# Designing a minibinder against a Paenibacillus XRE family regulator

The target was an XRE family transcriptional regulator from Paenibacillus, or possibly one domain of it.

Target sequence: MLEWALRQVMADRGIWTGVALARLLKLKANYSLSGASISGLLNSEPRQMKSETMDALCTALECTPNDLWVHTSPQKVKGG

Starting binder sequence: SRRARILRAFSRILRRVLRRFGLEDVRAAFELDEEGEVVIEFIREGGRSYLMDERDPRGMARRLAEDFGVEERRAFVRALIEVFREARRRLRQ

Folding the sequences together gives this model.
């Protein structure tokens, strides 16, 4: 199971707003996202994402892709 | 400063527009992005957040109308666009 954890990663770093994220992307990653794109990332799980967007997010938030997409394996024990 | 005063004045106008359309639970304010351009951030209870900028303000206004369940969508979209464009005009003087 994959969960999109962008808001949690932002919160851990004291970033609470879309405008703050947009500023951080510009300042640290020299990457510009439209307000519509920022809004989409904050409000829903992206179904696909360009590698450069993922790279910019990781750069700006000083995190890894695994921090943004948290994978949780099922913990059920199989009979065998 | 003059820019801060204008941003505060237009933020009050914006919140009045939101109240007129029944969106009292939406927090909104005019801000400037890193390049000095006008943006509006809307935050609704439950963590939904929207950033309106100059790239497609009409598209964002329509999305807000839809997502917030606004009844008079055309009037809402016109009102938001009017406030957004007037704030941009005043900050460029």
């Amino acid at each position: 199971m994959l969960e999109w954890a962008l808001r949690q990663v932002m919160a851990d770093r004291g970033i609470w707003t879309g405008v703050a994220l947009a500023r951080l992307l510009k300042l640290k990653a020299n990457y510009s996202l439209s307000g519509a794109s920022i809004s989409g990332l904050l409000n829903s799980e992206p179904r696909q994402m360009k590698s450069e967007t993922m790279d910019a997010l990781c750069t700006a938030l000083e995190c890894t892709p695994n921090d943004l997409w948290v994978h949780t394996s099922p913990q059920k024990v199989k009979g065998g | 400063s003059r820019r801060a005063r204008i941003l505060r004045a237009f933020s009050r106008i914006l919140r009045r527009v939101l109240r007129r359309f029944g969106l009292e639970d939406v927090r909104a304010a005019f801000e400037l992005d890193e390049e000095g351009e006008v943006v509006i951030e809307f935050i609704r209870e439950g963590g939904r957040s929207y950033l309106m900028d100059e790239r497609d303000p009409r598209g964002m206004a329509r999305r807000l109308a839809e997502d917030f369940g606004v009844e008079e969508r055309r009037a809402f979209v016109r009102a938001l666009i009017e406030v957004f464009r007037e704030a941009r005009r005043r900050l460029r003087q």

All structures and binding outcomes here were predicted from models of the complex, and none was measured.

## The binder's loops

The first candidate carried Glu35Asp, in a loop where the binder's Glu35 formed a salt bridge with the target's Lys26. Taken on its own, the replacement appeared binding-neutral in the prediction, and it was not kept. Aspartate preserved the bridge, suggesting that a shorter acidic side chain could still reach the lysine.

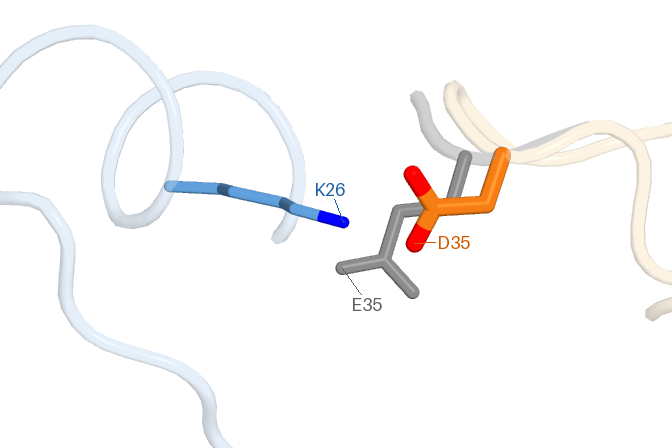
Glu35Asp beside the target's Lys26, with the old side chain in gray, the new one in orange and target residues in blue. These views use one predicted model apiece and draw its polar contacts as dashes; a bond that most other predictions lack is treated as absent in the text.

Arg55Lys altered another loop, where the arginine hydrogen-bonded to the target's Ser32 and rested against its Ser34. The replacement had essentially no effect on predicted binding, so the starting design stood. Lysine retained the Ser34 contact but lost the hydrogen bond, which presumably contributed little.

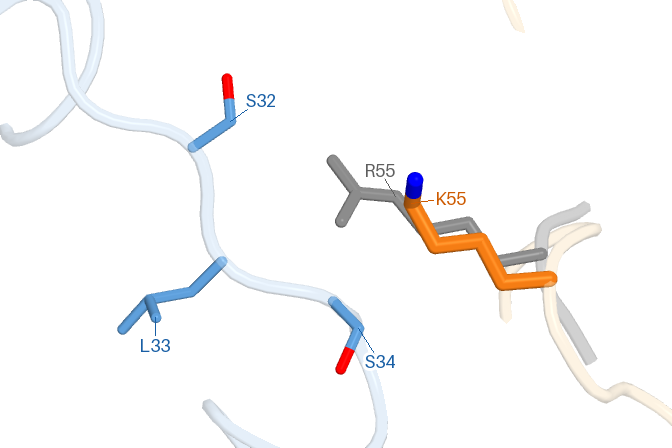
Arg55Lys with the target's Ser32, Leu33 and Ser34.

## Strand 3 and the target helix around Ser39

Next came Leu32Pro/Ser49Ile/Tyr50Leu. The binder's Leu32, in strand 1, had no lasting contact with the target. In strand 3, Ser49 made a backbone hydrogen bond with the target's Asn43, while Tyr50 grazed that residue and Ser39. Probably, the models indicated, this combination left the binder holding the target less tightly, and it was dropped. The candidate could not be placed reliably on the target. Proline lacks a backbone NH and may have disrupted strand 1, although the three effects could not be separated.

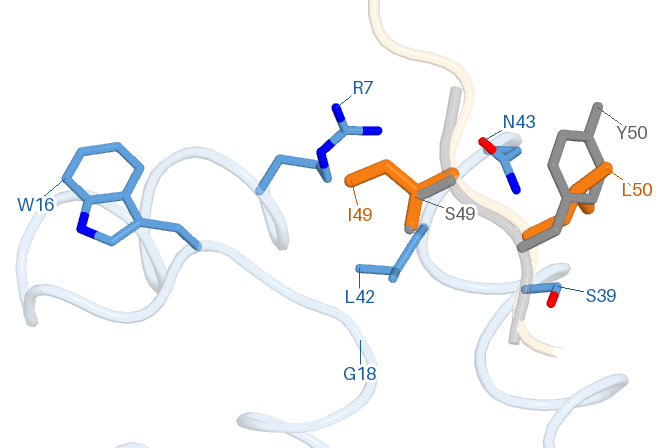
Ser49Ile and Tyr50Leu near the target's Arg7, Ser39, Leu42 and Asn43.

Tyr50Asn/Leu51Lys changed the same tyrosine and its neighbor. Leu51 nestled against the target's Val19, Gly35 and Ile38 and made a backbone hydrogen bond with its Ser39. With this pair installed, the design was predicted to be a far inferior binder and was discarded. No dependable binding arrangement emerged. Burying a charged lysine in a nonpolar patch would be costly, though losing the tyrosine may also have mattered.

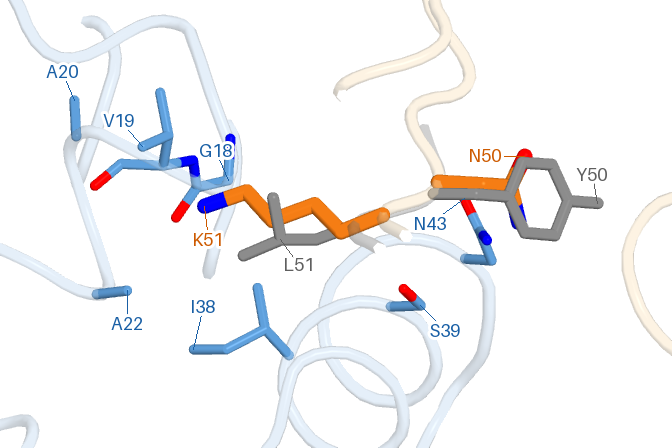
Tyr50Asn/Leu51Lys laid onto the earlier design's pose, near the target's Val19, Ile38, Ser39 and Asn43.

Arg48Lys/Ser49Ile involved two residues that both met the target's Asn43, the arginine by lying against it and the serine by its backbone bond. Given these replacements, the candidate was expected to surpass the starting design in binding, and it became the best design so far. Both contacts survived, and Ile49 also reached the target's Arg7 and Leu42. A branched hydrocarbon suits a strand and can cover leucine and the aliphatic stem of arginine. That was a plausible source of the gain, but neither replacement was tested alone, and Ile49 had also been present in the weaker Leu32Pro candidate.

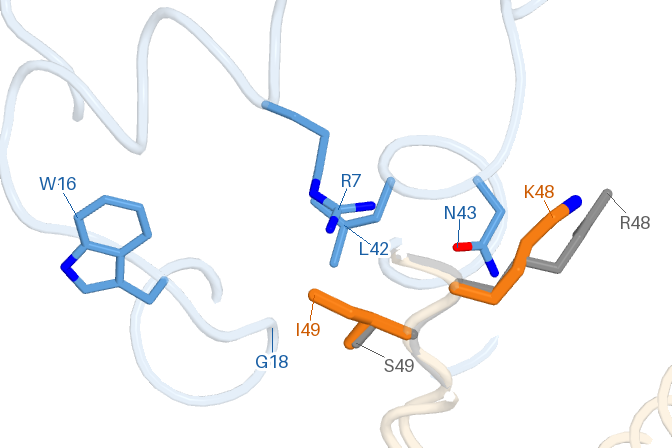
Arg48Lys/Ser49Ile with the target's Arg7, Trp16, Leu42 and Asn43.

## The loops and their adjoining strands

Glu34Pro replaced a loop residue that touched the target's Arg23, Lys26 and Leu27 and formed a salt bridge with Arg23. Once this change was made, binding was expected to increase over the best design so far, and the proline was carried forward. It sat against the target's Ala22, Arg23 and Lys26. Its ring may have stiffened the loop and offered a compact nonpolar surface, outweighing the lost bridge.

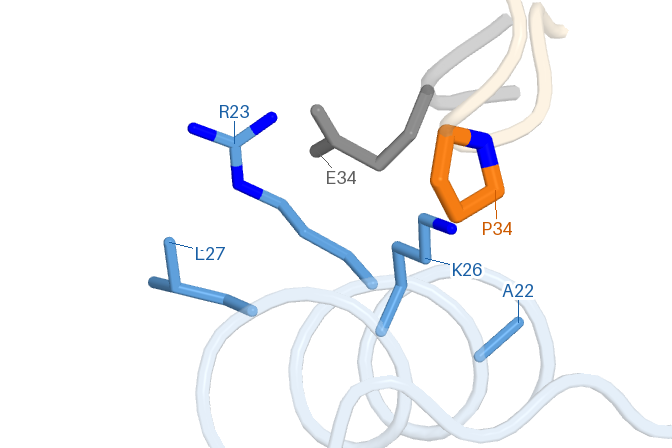
Glu34Pro against the target's Ala22, Arg23, Lys26 and Leu27.

Glu35Gln/Lys48Leu/Arg55Lys changed the residues that met the target at Lys26, Asn43 and Ser32/Ser34, respectively. Taken together, they appeared neutral for modeled binding and were not adopted. Gln35 only brushed the target's Lys26 and Ser32, Leu48 still lay against Asn43, and Lys55 kept only Ser34. Unless opposing effects canceled, neither the salt bridge nor the charge at position 48 was essential.

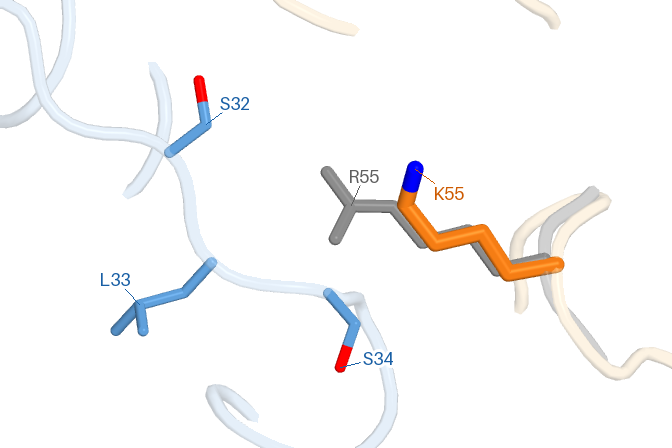
Arg55Lys in this candidate, beside the target's Ser32, Leu33 and Ser34.

Leu32Ile/Glu41Ser/Ile49Thr spanned the three strands. Leu32 now skimmed the target's Val19, and Ile49 covered its Arg7 and Leu42. Glu41, in strand 2, lay along the target's Thr17, Gly18 and Val19 and hydrogen-bonded to the backbone of the latter two. The combination greatly weakened predicted binding and was rejected. The models gave no trustworthy placement. A carboxylate is well suited to the exposed backbone NH groups at the start of a helix, and serine was probably too short to substitute. Threonine also offered less nonpolar surface than isoleucine.

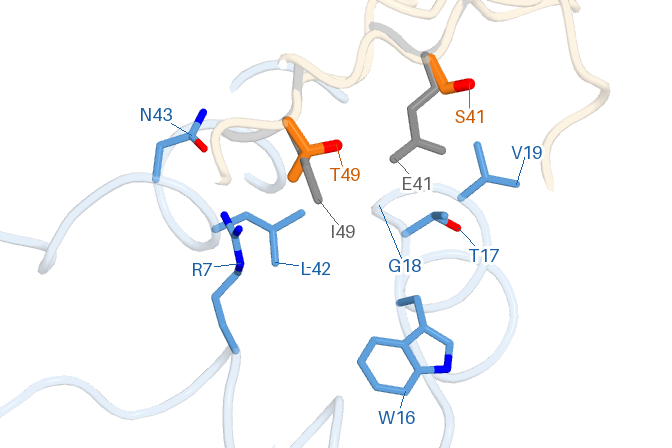
Glu41Ser and Ile49Thr near the target's Arg7, Thr17, Gly18, Val19 and Leu42.

## Strand 3 and the binder's helices

Met52Val/Arg74Glu/Leu91Met changed one residue in strand 3 and two in helix 3, none in regular contact with the target. Probably, by the prediction, these replacements left the binder gripping the target more tightly, and all were kept. The new residues also stayed off the target, and the binder's Arg55 lost its hydrogen bond to the target's Ser32. The contacts did not explain the gain.

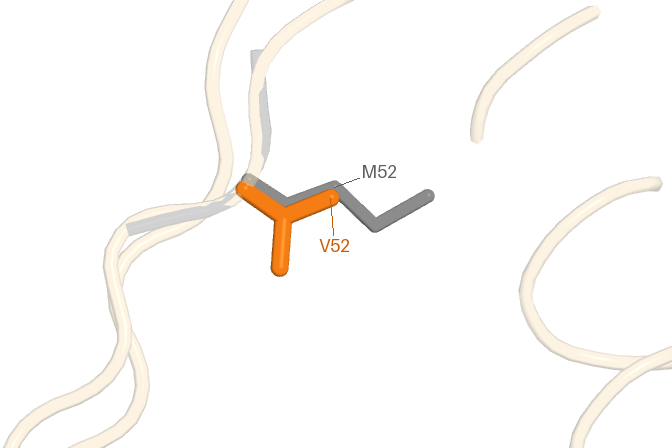
Met52Val, with no target residue close enough to be drawn.

Lys48Glu/Leu51Phe/Arg55Ala altered the contacts with the target's Asn43, its Val19/Gly35/Ile38 patch and its Ser34, respectively. With these installed, the design was computed to be a much poorer binder and was set aside. Its position on the target was uncertain. Phenylalanine may have been too bulky for the leucine's site, but the charge reversal and the shortened loop residue could have shared responsibility.

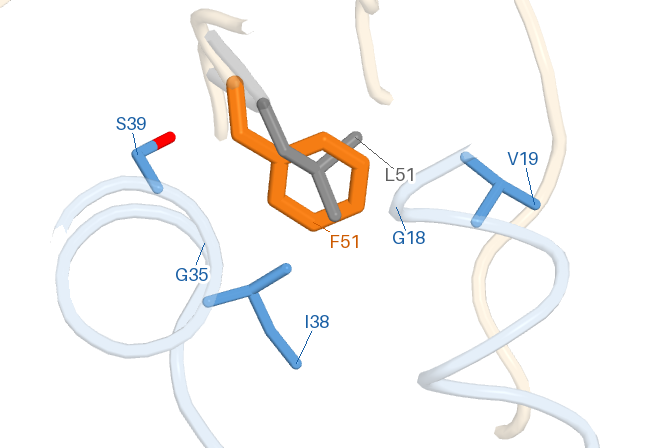
Leu51Phe among the target's Gly18, Val19, Gly35, Ile38 and Ser39.

Ala61Leu lay in helix 2, where alanine made no persistent target contact. Given this replacement, the candidate was expected to bind better than the best design so far, and it took that place. Leucine did not engage the target either. It may have filled space within the binder and steadied the fold, though the interface contacts offered no explanation.

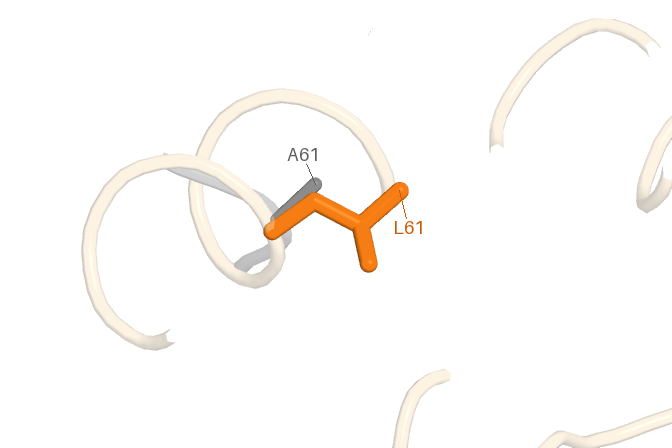
Ala61Leu, with no target residue within drawing range.

## Strand 2 and the surrounding contacts

Glu35Tyr/Glu41Val/Asp53Gln removed three acidic side chains. Glu35 paired with the target's Lys26, while Glu41 bonded to the target backbone at Gly18 and Val19, and Asp53 to that at Gly35. Once all were replaced, binding was expected to decrease sharply, so the candidate went no further. No convincing complex was obtained. Valine cannot make side-chain hydrogen bonds, making position 41 a likely contributor, although the loop replacements were not tested separately.

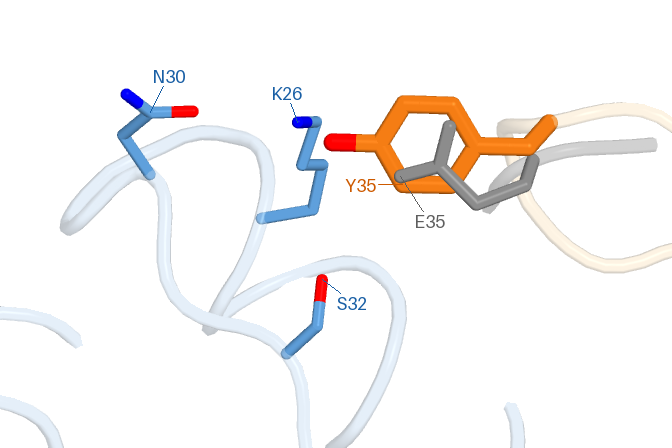
Glu35Tyr laid onto the earlier design's pose, near the target's Lys26, Asn30 and Ser32.

Pro34Glu/Glu41Lys/Leu51Gln changed the proline beside the target's Arg23, the glutamate bonded to its Gly18 and Val19, and the leucine in its nonpolar patch. Taken together, these strongly disfavored predicted binding and were not retained. The binder found no reliable position. Each change was a plausible liability: the proline's benefit was undone, lysine could not accept the backbone hydrogen bonds, and glutamine brought a polar group to a nonpolar site.

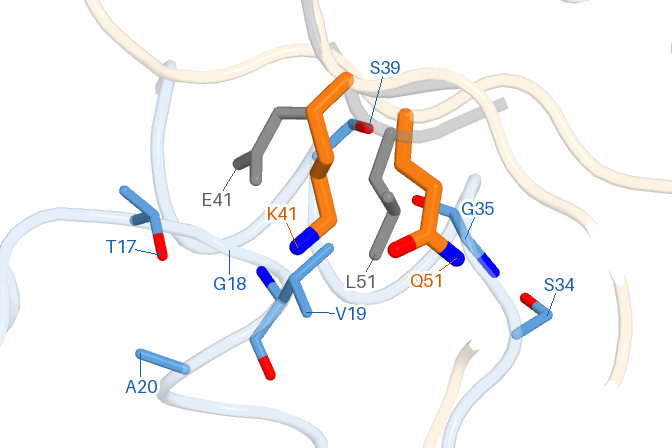
Glu41Lys and Leu51Gln laid onto the earlier design's pose, near the target's Thr17, Gly18, Val19, Gly35 and Ser39.

## Helices and strands around the interface

Pro57Ile replaced a helix 2 residue with no regular target contact. It had no appreciable effect on computed binding, and proline stayed. Isoleucine also remained off the target. Elsewhere, the binder's Glu41 stopped nestling against the target's Val19, and the binder's Ile43 lost touch with Thr17, apparently at little cost.

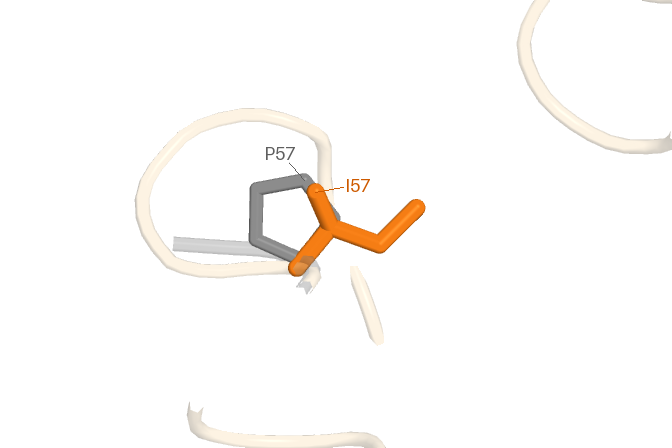
Pro57Ile, with no target residue near enough to be shown.

Met60Glu changed a helix 2 residue that leaned on the target's Ala36. Probably, the models suggested, it left the binder holding on about as tightly, so methionine remained. Glutamate kept that contact and added a hydrogen bond to the target's Ser39. The cost of stripping water from a carboxylate may have offset the new bond.

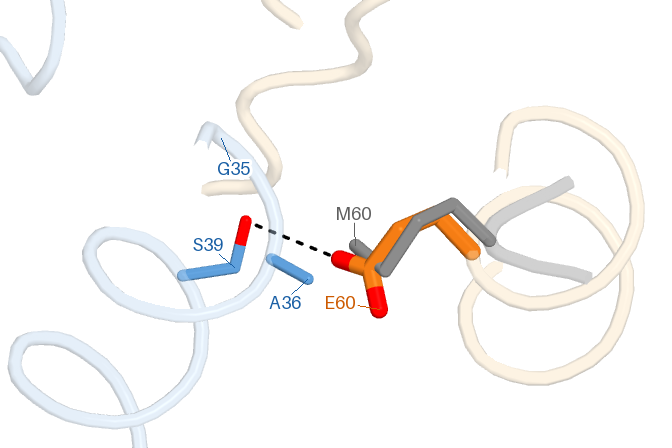
Met60Glu beside the target's Gly35, Ala36 and Ser39.

Glu31Asp/Leu32Trp/Glu41Met again included the glutamate at the target's Gly18 and Val19. In strand 1, Glu31 touched the target's Val19 and now formed a salt bridge with its Arg23, with which Leu32 made a backbone hydrogen bond. With these replacements installed, the design was predicted to be a far weaker binder and was abandoned. The modeled arrangement was unreliable. Methionine has roughly glutamate's reach without its carboxylate, which may have mattered, but a shorter acid and a bulky tryptophan could also have disturbed strand 1.

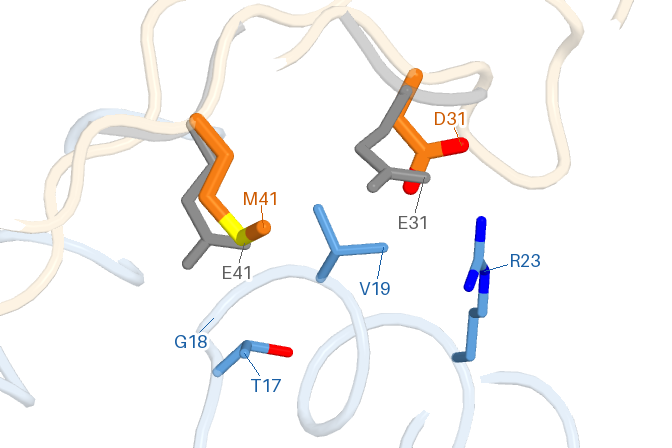
Glu31Asp and Glu41Met laid onto the earlier design's pose, near the target's Thr17, Gly18, Val19 and Arg23.

Ala9Glu lay in helix 1, where alanine did not engage the target. Given this replacement, the candidate was expected to roughly equal the best design so far in binding, and it was not kept. Glutamate likewise made no lasting contact, which probably explained the indifference.

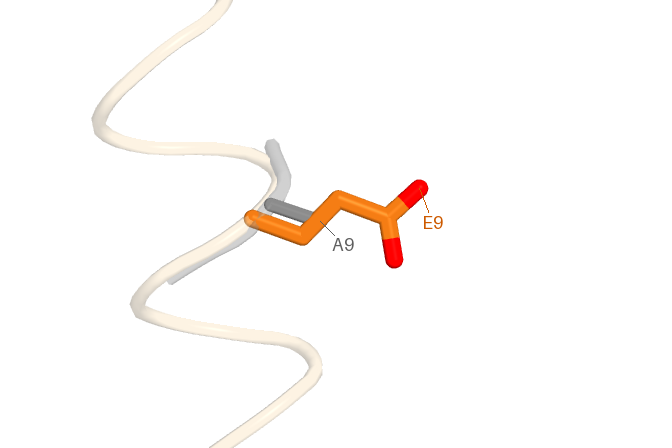
Ala9Glu, with no target residue close enough to appear.

## What the predictions favor

The best design overall carried Glu34Pro/Arg48Lys/Ser49Ile/Met52Val/Ala61Leu/Arg74Glu/Leu91Met. It was predicted to bind far better than the starting design, with a confidently modeled interface.

Final binder sequence: SRRARILRAFSRILRRVLRRFGLEDVRAAFELDPEGEVVIEFIREGGKIYLVDERDPRGMLRRLAEDFGVEEREAFVRALIEVFREARRRMRQ

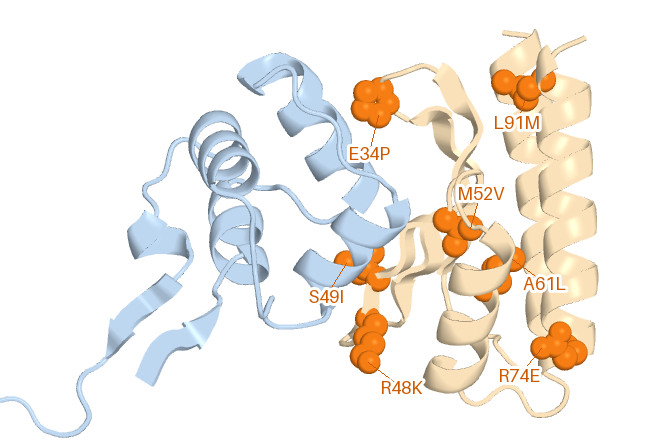
The final complex, with the target in pale blue, the binder in pale orange and side chains that differ from the start as orange spheres.

The predictions favored a carboxylate at binder position 41 for the target backbone at Gly18 and Val19, and a medium-sized aliphatic residue at 51 for the target's Val19, Gly35 and Ile38. Every candidate altering either position was predicted to bind far worse, although each also carried other replacements.

Around this center, the favored design placed Ile49 against the target's Arg7 and Leu42, and Pro34 against its Ala22, Arg23 and Lys26. Binder Glu31 paired with the target's Arg23, binder Asp53 bonded to its Gly35, and strand 3 made backbone bonds with its Arg7, Ser39 and Asn43. Binder positions 35, 48, 55 and 60 tolerated some substitutions, while Leu61 helped predicted binding without touching the target.

The models argued against losing the acid at 41, putting a charged, polar or aromatic residue at 51 and, more tentatively, introducing proline into strand 1.